# Tuning a nanobody against a zinc ribbon protein

The target is a putative zinc ribbon domain-containing protein from Bacteroidota.

Target sequence: MENQSKICQSCGMPLDKDPNKGGTNADNSKSDKYCSFCFKDGVFFDEGISLKEKIEKNILIAVERMNIPESQARQMAESILPNLERWKQ

Starting nanobody, numbered sequentially rather than by an antibody scheme: QLQLQESGPGLVKPSETLSLTCTVSGGSDSYPFYYSSWIRQPPGKGLEWIGHILHNGDTNYNPSLENRVTISVDTSKNQFSLKLSSVTAADTAVYYCAREDVFPFPGMSLVYRGQGTLVTVSS

In silico complex, binder last:
């Protein structure tokens, strides 16, 4: 059965929403973990950002651009982002 | 609200390069989760996707056109461009630029499209 629930391990975006079907590794091969909005040539667009900063940016976008209540946006970001591979040790 | 406007010559001679520019206005460029596309509609036919470019410069093109198409972005001018080389009468169409902003939570998008510009390929 085809599984379409995979998400970017950096930002949480559903990978089926990525028109390029993945970012690129340093050797130009496709990443199977990170979307093309986050990851190119083996480097994250927002390299150096902390998990806390990433959470707050996602909350701000959801509130400001999508008109989602702050508490709901925070619950979503805080339940998803810390569990993604990019943010684990 | 973002607004998109196509510009460029409406008449192109066969074998030459069709060149169009899309100017994006009315918004902030700080949001990185978007891609910009070119689409065309030949007379009496359906829409044909030409290709797209992400903010980071990654491109993807329609395989039937990829040998002749280049899409590029100029962020300093809030513009992205289409070049289609070696045109023939089959390339006569209304050309549209579009932009899709993608939001990871809850996985939604907003689509913006220009009004379209007719490009005729004729001697």
């Amino acid at each position: 059965m085809e599984n379409q629930s995979k998400i970017c391990q950096s930002c949480g975006m559903p990978l089926d929403k990525d028109p390029n079907k993945g970012g690129t590794n340093a050797d130009n091969s496709k990443s199977d973990k990170y979307c093309s909005f986050c990851f190119k040539d083996g480097v994250f667009f927002d390299e150096g950002i902390s998990l806390k900063e990433k959470i707050e940016k996602n909350i701000l976008i959801a509130v400001e651009r999508m008109n989602i209540p702050e508490s709901q946006a925070r619950q979503m970001a805080e339940s998803i982002l810390p569990n993604l591979e990019r943010w684990k040790q | 609200q973002l607004q998109l406007q196509e510009s460029g010559p409406g008449l192109v001679k066969p074998s030459e390069t069709l060149s169009l520019t899309c100017t994006v206005s009315g918004g902030s460029d700080s949001y990185p989760f978007y891609y910009s596309s070119w689409i065309r509609q030949p007379p009496g036919k359906g829409l044909e996707w030409i290709g797209h470019i992400l903010h980071n410069g990654d491109t993807n093109y329609n395989p039937s056109l990829e040998n002749r198409v280049t899409i590029s972005v100029d962020t300093s001018k809030n513009q992205f461009s289409l070049k289609l080389s070696s045109v023939t009468a089959a390339d006569t169409a209304v050309y549209y630029c579009a932009r899709e902003d993608v939001f990871p939570f809850p996985g939604m998008s907003l689509v913006y499209r220009g009004q379209g510009t007719l490009v005729t390929v004729s001697s």

Every structure and binding effect described here is predicted by computation, not measured.

## CDR2 and the interface phenylalanines

Does swapping the binder's Leu54 to Asp reduce predicted binding? Yes, it reduces it. In CDR2, Leu54 rests against the target's Asn20 and Phe37, whereas the mutant cannot be placed reliably on the target. A charged carboxylate is probably a poor substitute for leucine beside an aromatic ring. The starting design remains the current lead.

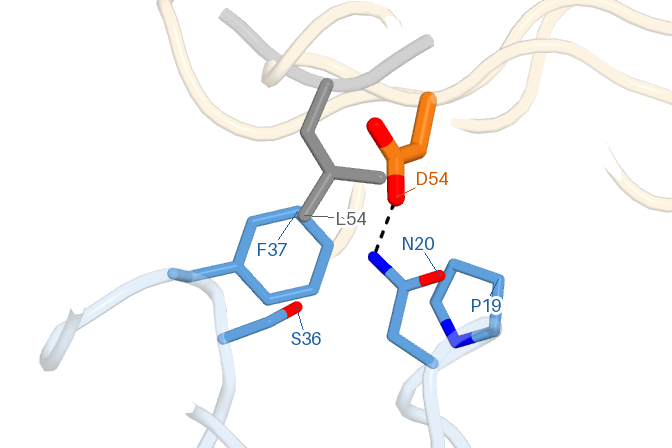
Leu54 to Asp, with the old side chain in gray, the new one in orange, and target Pro19, Asn20, Ser36 and Phe37 in blue. Throughout, dashed lines are the polar contacts of just the one model drawn; the discussion ignores those that don't recur across predictions.

Would you expect Val102 to Ile together with Phe103 to Ser to loosen this binder's hold? Yes, the modelled hold loosens. In CDR3, Val102 touches target Met13, and Phe103 lies against Ile61, Arg65 and Met66. The mutant has no dependable binding position. Losing the large ring is a plausible cause, but this pair cannot separate the two effects.

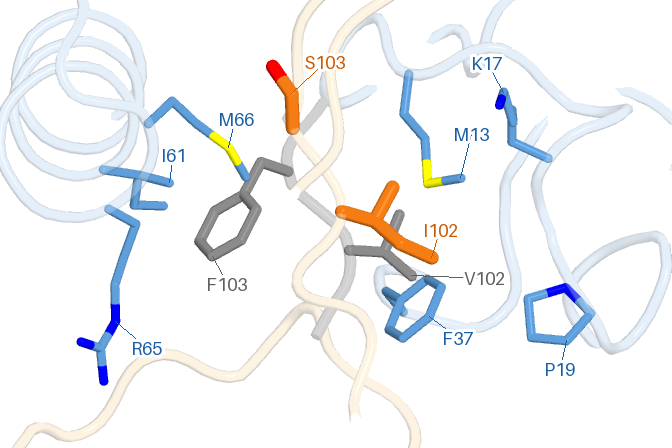
Val102 to Ile and Phe103 to Ser, with target Met13, Ile61, Arg65 and Met66.

Can you determine whether binding rises after the binder's Gly57 to Asp swap? It is predicted to stay flat. Neither residue makes a lasting target contact from this CDR2 position. Neighboring Asn56 gains a contact with target Phe45, to no clear benefit, and Gly57 stays.

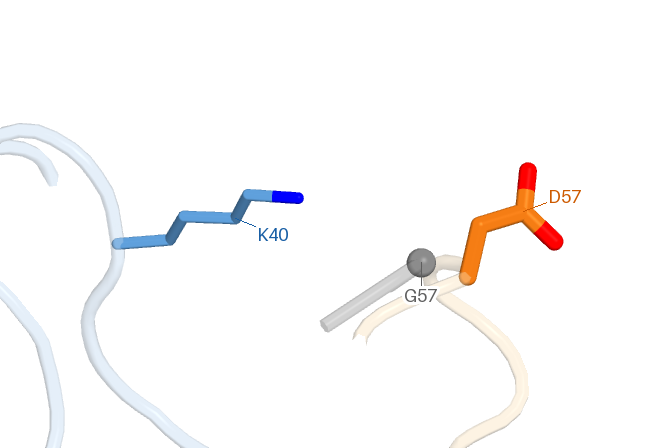
Gly57 to Asp, with target Lys40.

Is binding gained or reduced with Phe33 to Ile and Phe103 to Asp in the binder? Reduced, by prediction. Phe33 in CDR1 covers target Cys11, Phe37 and Cys38, while Phe103 meets the helical patch around Ile61. With both rings gone, no convincing complex emerges. Either swap could cost nonpolar packing, and neither is kept.

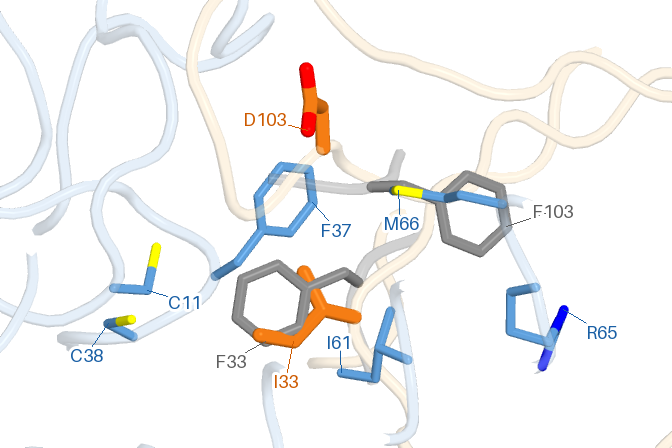
Phe33 to Ile and Phe103 to Asp, with target Cys11, Phe37, Cys38, Ile61, Arg65 and Met66.

Does swapping the binder's Asp58 to Asn reduce predicted binding? No, it increases it. In CDR2, a salt bridge to target Lys40 gives way to a hydrogen bond and packing with the same lysine. Binder Tyr35 also reaches target Phe37, and binder His55 hydrogen-bonds to that residue's backbone. The neutral amide may let this region settle more snugly. This mutant becomes the current lead.

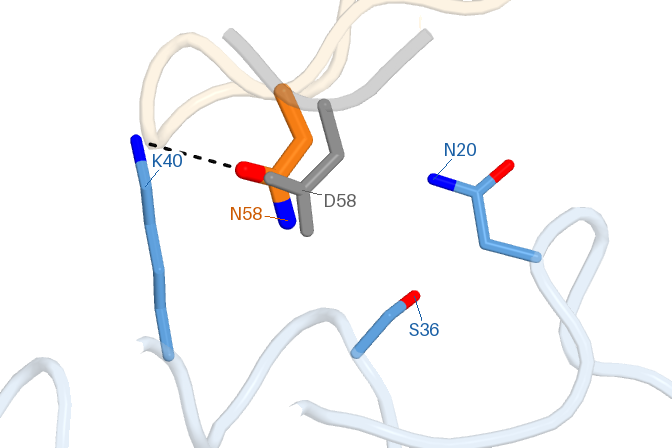
Asp58 to Asn, with target Asn20, Ser36 and Lys40.

Would you expect Phe103 to Ser alone to loosen the binder's hold? Yes, the computed hold loosens greatly. The ring lies across target Ile61, Arg65 and Met66, and without it the binder's placement becomes uncertain. Small, polar serine presumably cannot cover that largely nonpolar surface. This time the loss belongs to position 103 alone.

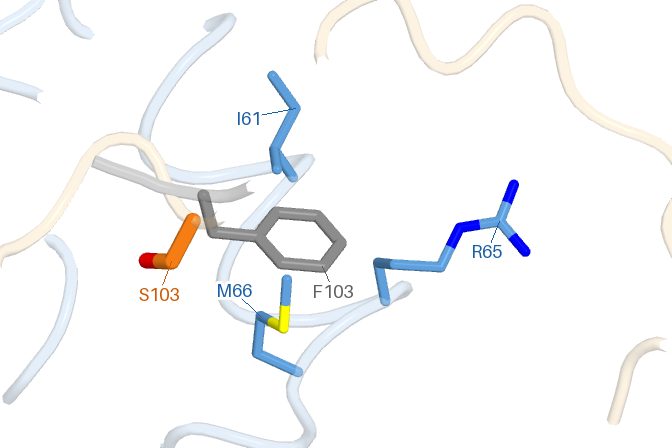
Phe103 to Ser, with target Ile61, Arg65 and Met66.

## CDR1 and CDR2 along the target's loops

Does binding rise after the binder's Pro32 to Glu swap? No, the prediction stays level. Glutamate keeps proline's contact with target Phe45 and adds salt bridges to Lys54 and Lys57. However, it sits near the target's negatively charged Asp46, and binder His55 loses its hydrogen bond to target Phe37. The gains and costs may cancel, and the swap is not kept.

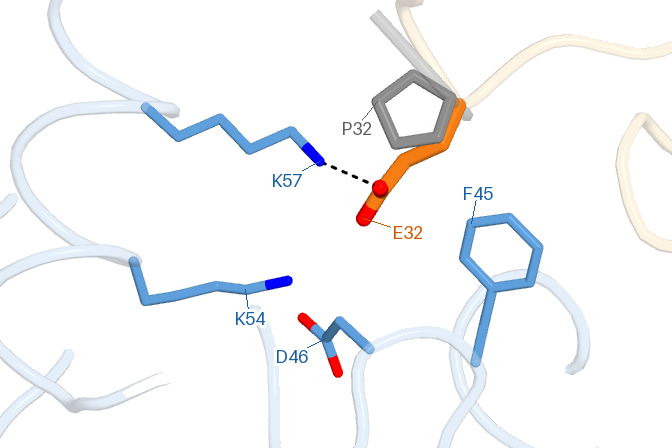
Pro32 to Glu, with target Phe45, Asp46, Lys54 and Lys57.

Is binding gained or reduced with Leu54 to Asp, now that the binder carries Asn58? Predicted binding is sharply reduced. Here leucine nestles against target Ser36 and Phe37, and aspartate again leaves no trustworthy arrangement. The change at position 58 evidently does not make this swap tolerable.

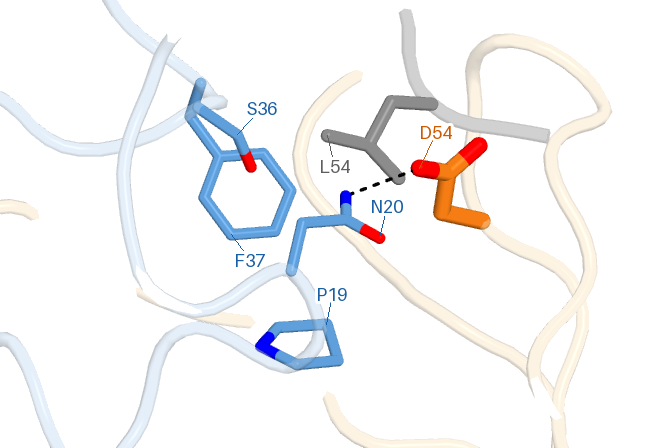
Leu54 to Asp, with target Pro19, Asn20, Ser36 and Phe37.

Does swapping the binder's Asn58 to Tyr reduce binding? No, modelled binding holds. Tyrosine gives up the hydrogen bond and packing with target Lys40 and leans on Asn20, Thr24 and Ser36 instead. One set of contacts seems to replace the other, so two quite different neutral residues serve here. The current lead keeps Asn58.

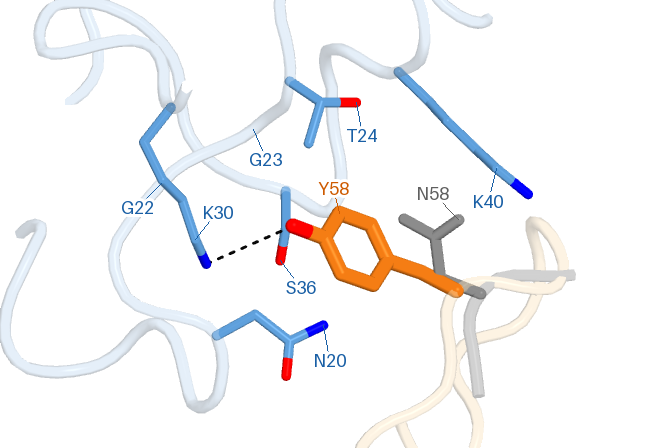
Binder Asn58 to Tyr, with target Asn20, Thr24, Ser36 and Lys40.

Would you expect Tyr35 to Gly to loosen the binder's hold? Yes, it is predicted to loosen severely. This CDR1 tyrosine spans target Pro19 and Phe37, and the glycine mutant finds no well-defined seat. Removing the side chain probably empties that space and may also make the backbone more flexible.

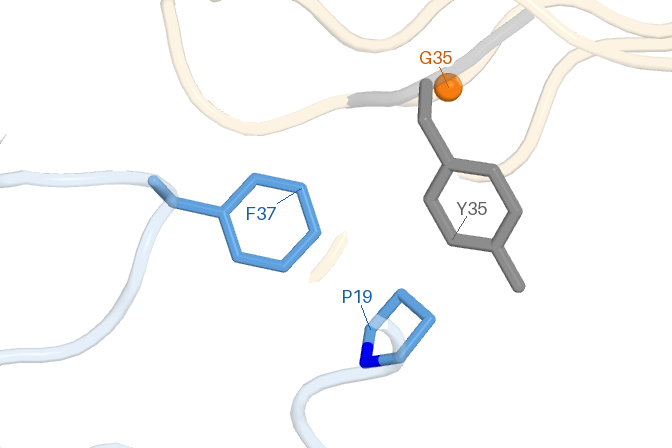
Tyr35 to Gly, with target Pro19 and Phe37.

Can you determine whether binding rises after the binder's Phe33 to Tyr swap? Computed binding does rise. The ring stays on target Cys11 and Phe37, trades Cys38 for Met13, and gains a hydrogen bond to Lys54, although binder Val102 leaves target Phe37. Tyrosine likely helps by adding a polar group while preserving aromatic packing. Tyr33 joins the current lead.

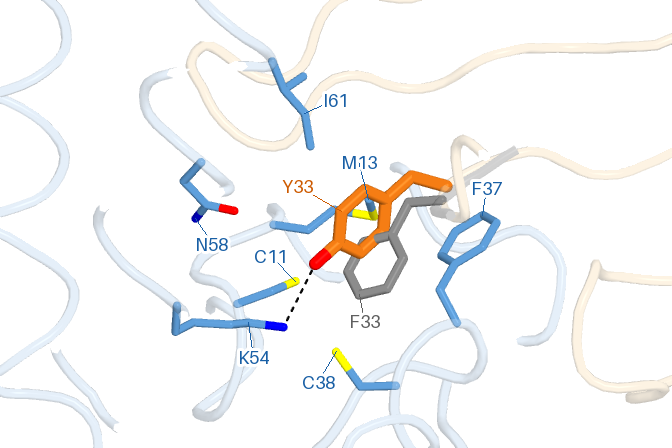
Phe33 to Tyr, with target Cys11, Met13, Phe37, Cys38 and Lys54.

## CDR3 and the neighboring CDR1 surface

Is binding gained or reduced with the binder's Gly107 to Gln swap? Gained, in the prediction. Glycine only grazes target Pro14 and Lys17, whereas glutamine settles against Pro14. Binder Pro106 also picks up target Ile68 and Met76, while binder Phe105 loses target Asn58. The longer side chain may fill a gap and reseat CDR3. This swap is carried forward.

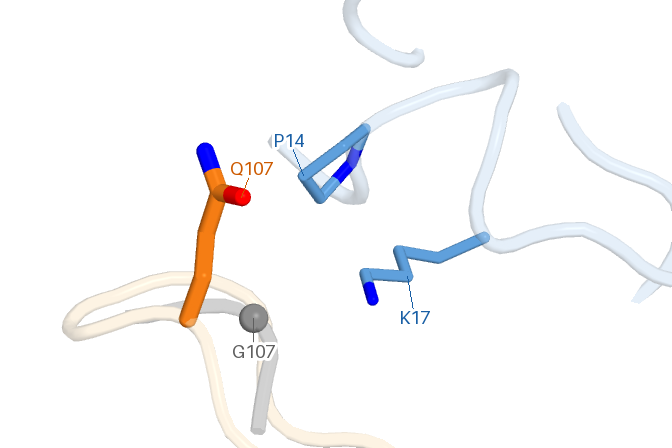
Gly107 to Gln, with target Pro14 and Lys17.

Does swapping the binder's Tyr34 to Ser reduce binding? No, predicted binding holds. Either residue merely brushes target Phe37, which may explain why this ring is dispensable. Binder Tyr31 gains a contact with target Arg65, while binder His55 and Asn56 lose some of theirs. The current lead retains Tyr34.

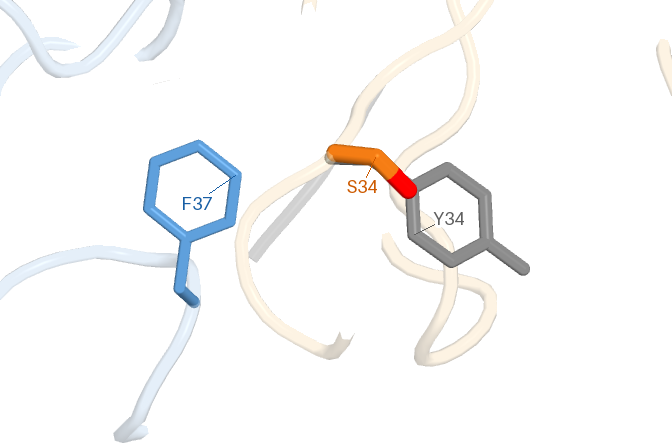
Tyr34 to Ser, with target Phe37.

Would you expect Pro32 to Asp with Phe105 to Leu to loosen the binder's hold? No, the modelled hold tightens. Where proline only skims target Phe37 and Ile61, Asp32 meets Phe45 and forms a salt bridge with Lys57. Leu105 keeps phenylalanine's contacts with target Ile80 and Leu81, drops Met76 and Ala77, and adds a backbone hydrogen bond to target Asn58. Nearby packing also shifts, with binder Val102 moving from target Met13 to Phe37. Charge pairing, a better nonpolar fit or both could be responsible, and both swaps enter the current lead.

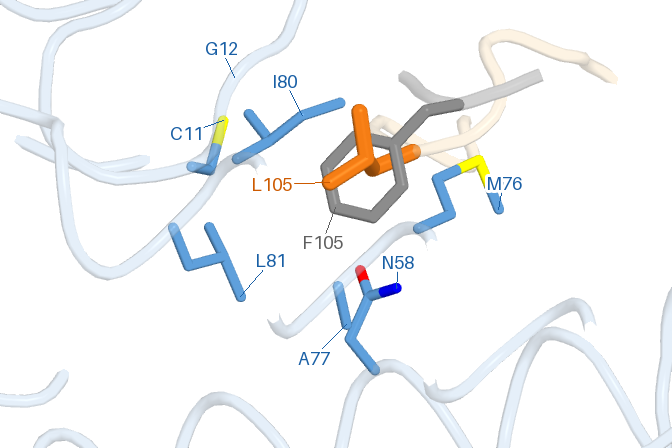
Phe105 to Leu, with target Asn58, Met76, Ala77, Ile80 and Leu81.

## Around target Pro19, Asn20 and Phe37

Does binding rise after the binder's His52 to Val swap? No, it is predicted to fall steeply. This CDR2 histidine touches target Pro19 and hydrogen-bonds to Asn20, but valine keeps only the Pro19 contact. Binder Asp32 also loses target Phe45, and binder Tyr33 and Val102 return to target Met13. Nonpolar contact alone appears insufficient here, so His52 stays.

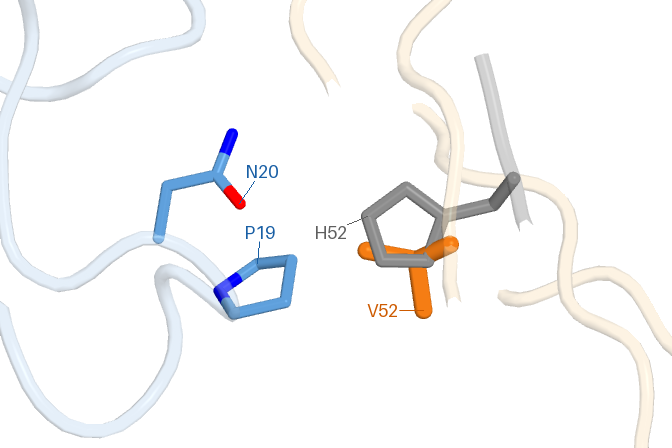
His52 to Val, with target Pro19 and Asn20.

Is binding gained or reduced with the binder's Tyr35 to Asp swap? Computed binding is reduced. Aspartate hardly reaches target Pro19 and Phe37, both of which tyrosine covers. New hydrogen bonds from binder Gly57 to target Lys40 and from binder Asn60 to target Asn20 do not compensate. As with glycine, the missing ring is the likely cause.

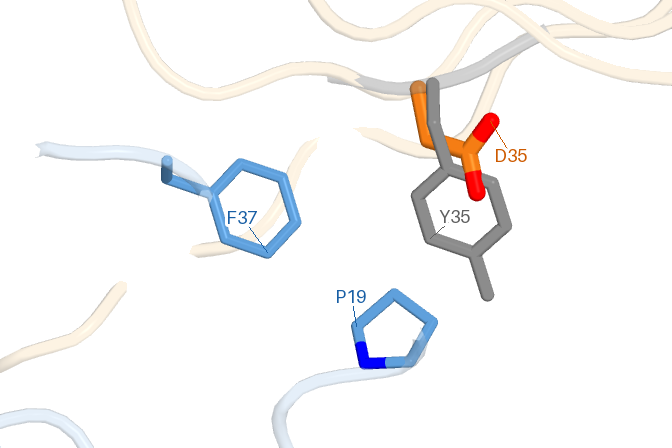
Tyr35 to Asp, with target Pro19 and Phe37.

Does combining Asp32 to Ser with Leu54 to Asp in the binder reduce predicted binding? Yes, it reduces it. Ser32 loses target Phe45 and the Lys57 salt bridge, while Asp54 exchanges packing on target Ser36 and Phe37 for a hydrogen bond to Asn20. Binder His52 loses its own bond to Asn20, and binder Tyr35 and His55 lose contacts with target Phe37. The result fits the earlier Asp54 mutants, although Ser32 may contribute.

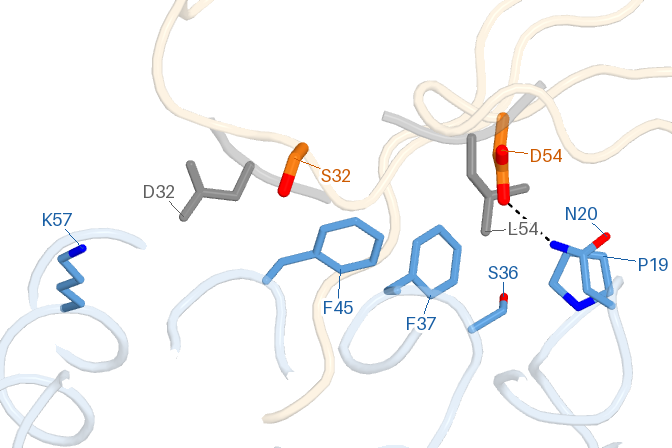
Asp32 to Ser and Leu54 to Asp, with target Asn20, Ser36, Phe37, Phe45 and Lys57.

## The whole interface

The best design carries Pro32 to Asp, Phe33 to Tyr, Asp58 to Asn, Phe105 to Leu and Gly107 to Gln. It is predicted to bind far better than the start, with moderate confidence in the modelled interface.

Final sequence: QLQLQESGPGLVKPSETLSLTCTVSGGSDSYDYYYSSWIRQPPGKGLEWIGHILHNGNTNYNPSLENRVTISVDTSKNQFSLKLSSVTAADTAVYYCAREDVFPLPQMSLVYRGQGTLVTVSS

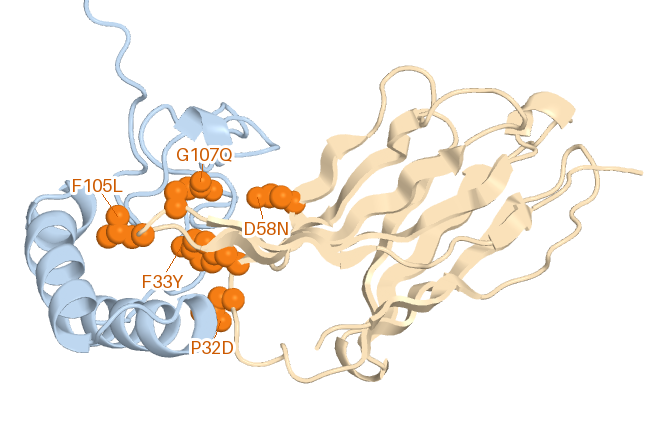
The final complex, with the target in pale blue, the binder in pale orange, and side chains that differ from the start as orange spheres.

The predictions favor a binder that covers two largely nonpolar areas. On the target's loops around Cys11, Pro19 and Phe37, they favor tyrosines at binder positions 33 and 35, leucine at 54, and a histidine at 52 that can hydrogen-bond to target Asn20. On the helical patch of Ile61, Arg65 and Met66, they favor the large ring of binder Phe103.

Around these anchors, the predictions prefer neutral asparagine or tyrosine at binder position 58, and glutamine at 107 to reach target Pro14. Binder Asp32, facing target Lys57, and Leu105, facing target Ile80 and Leu81, are supported as a pair. Binder positions 34 and 57 each tolerate the one swap tried.

The swaps to avoid, by prediction, put small or charged residues at 35 or 103, aspartate at 54, or valine at 52. A new salt bridge or hydrogen bond guarantees no predicted gain, and seems most useful when the surrounding packing is preserved.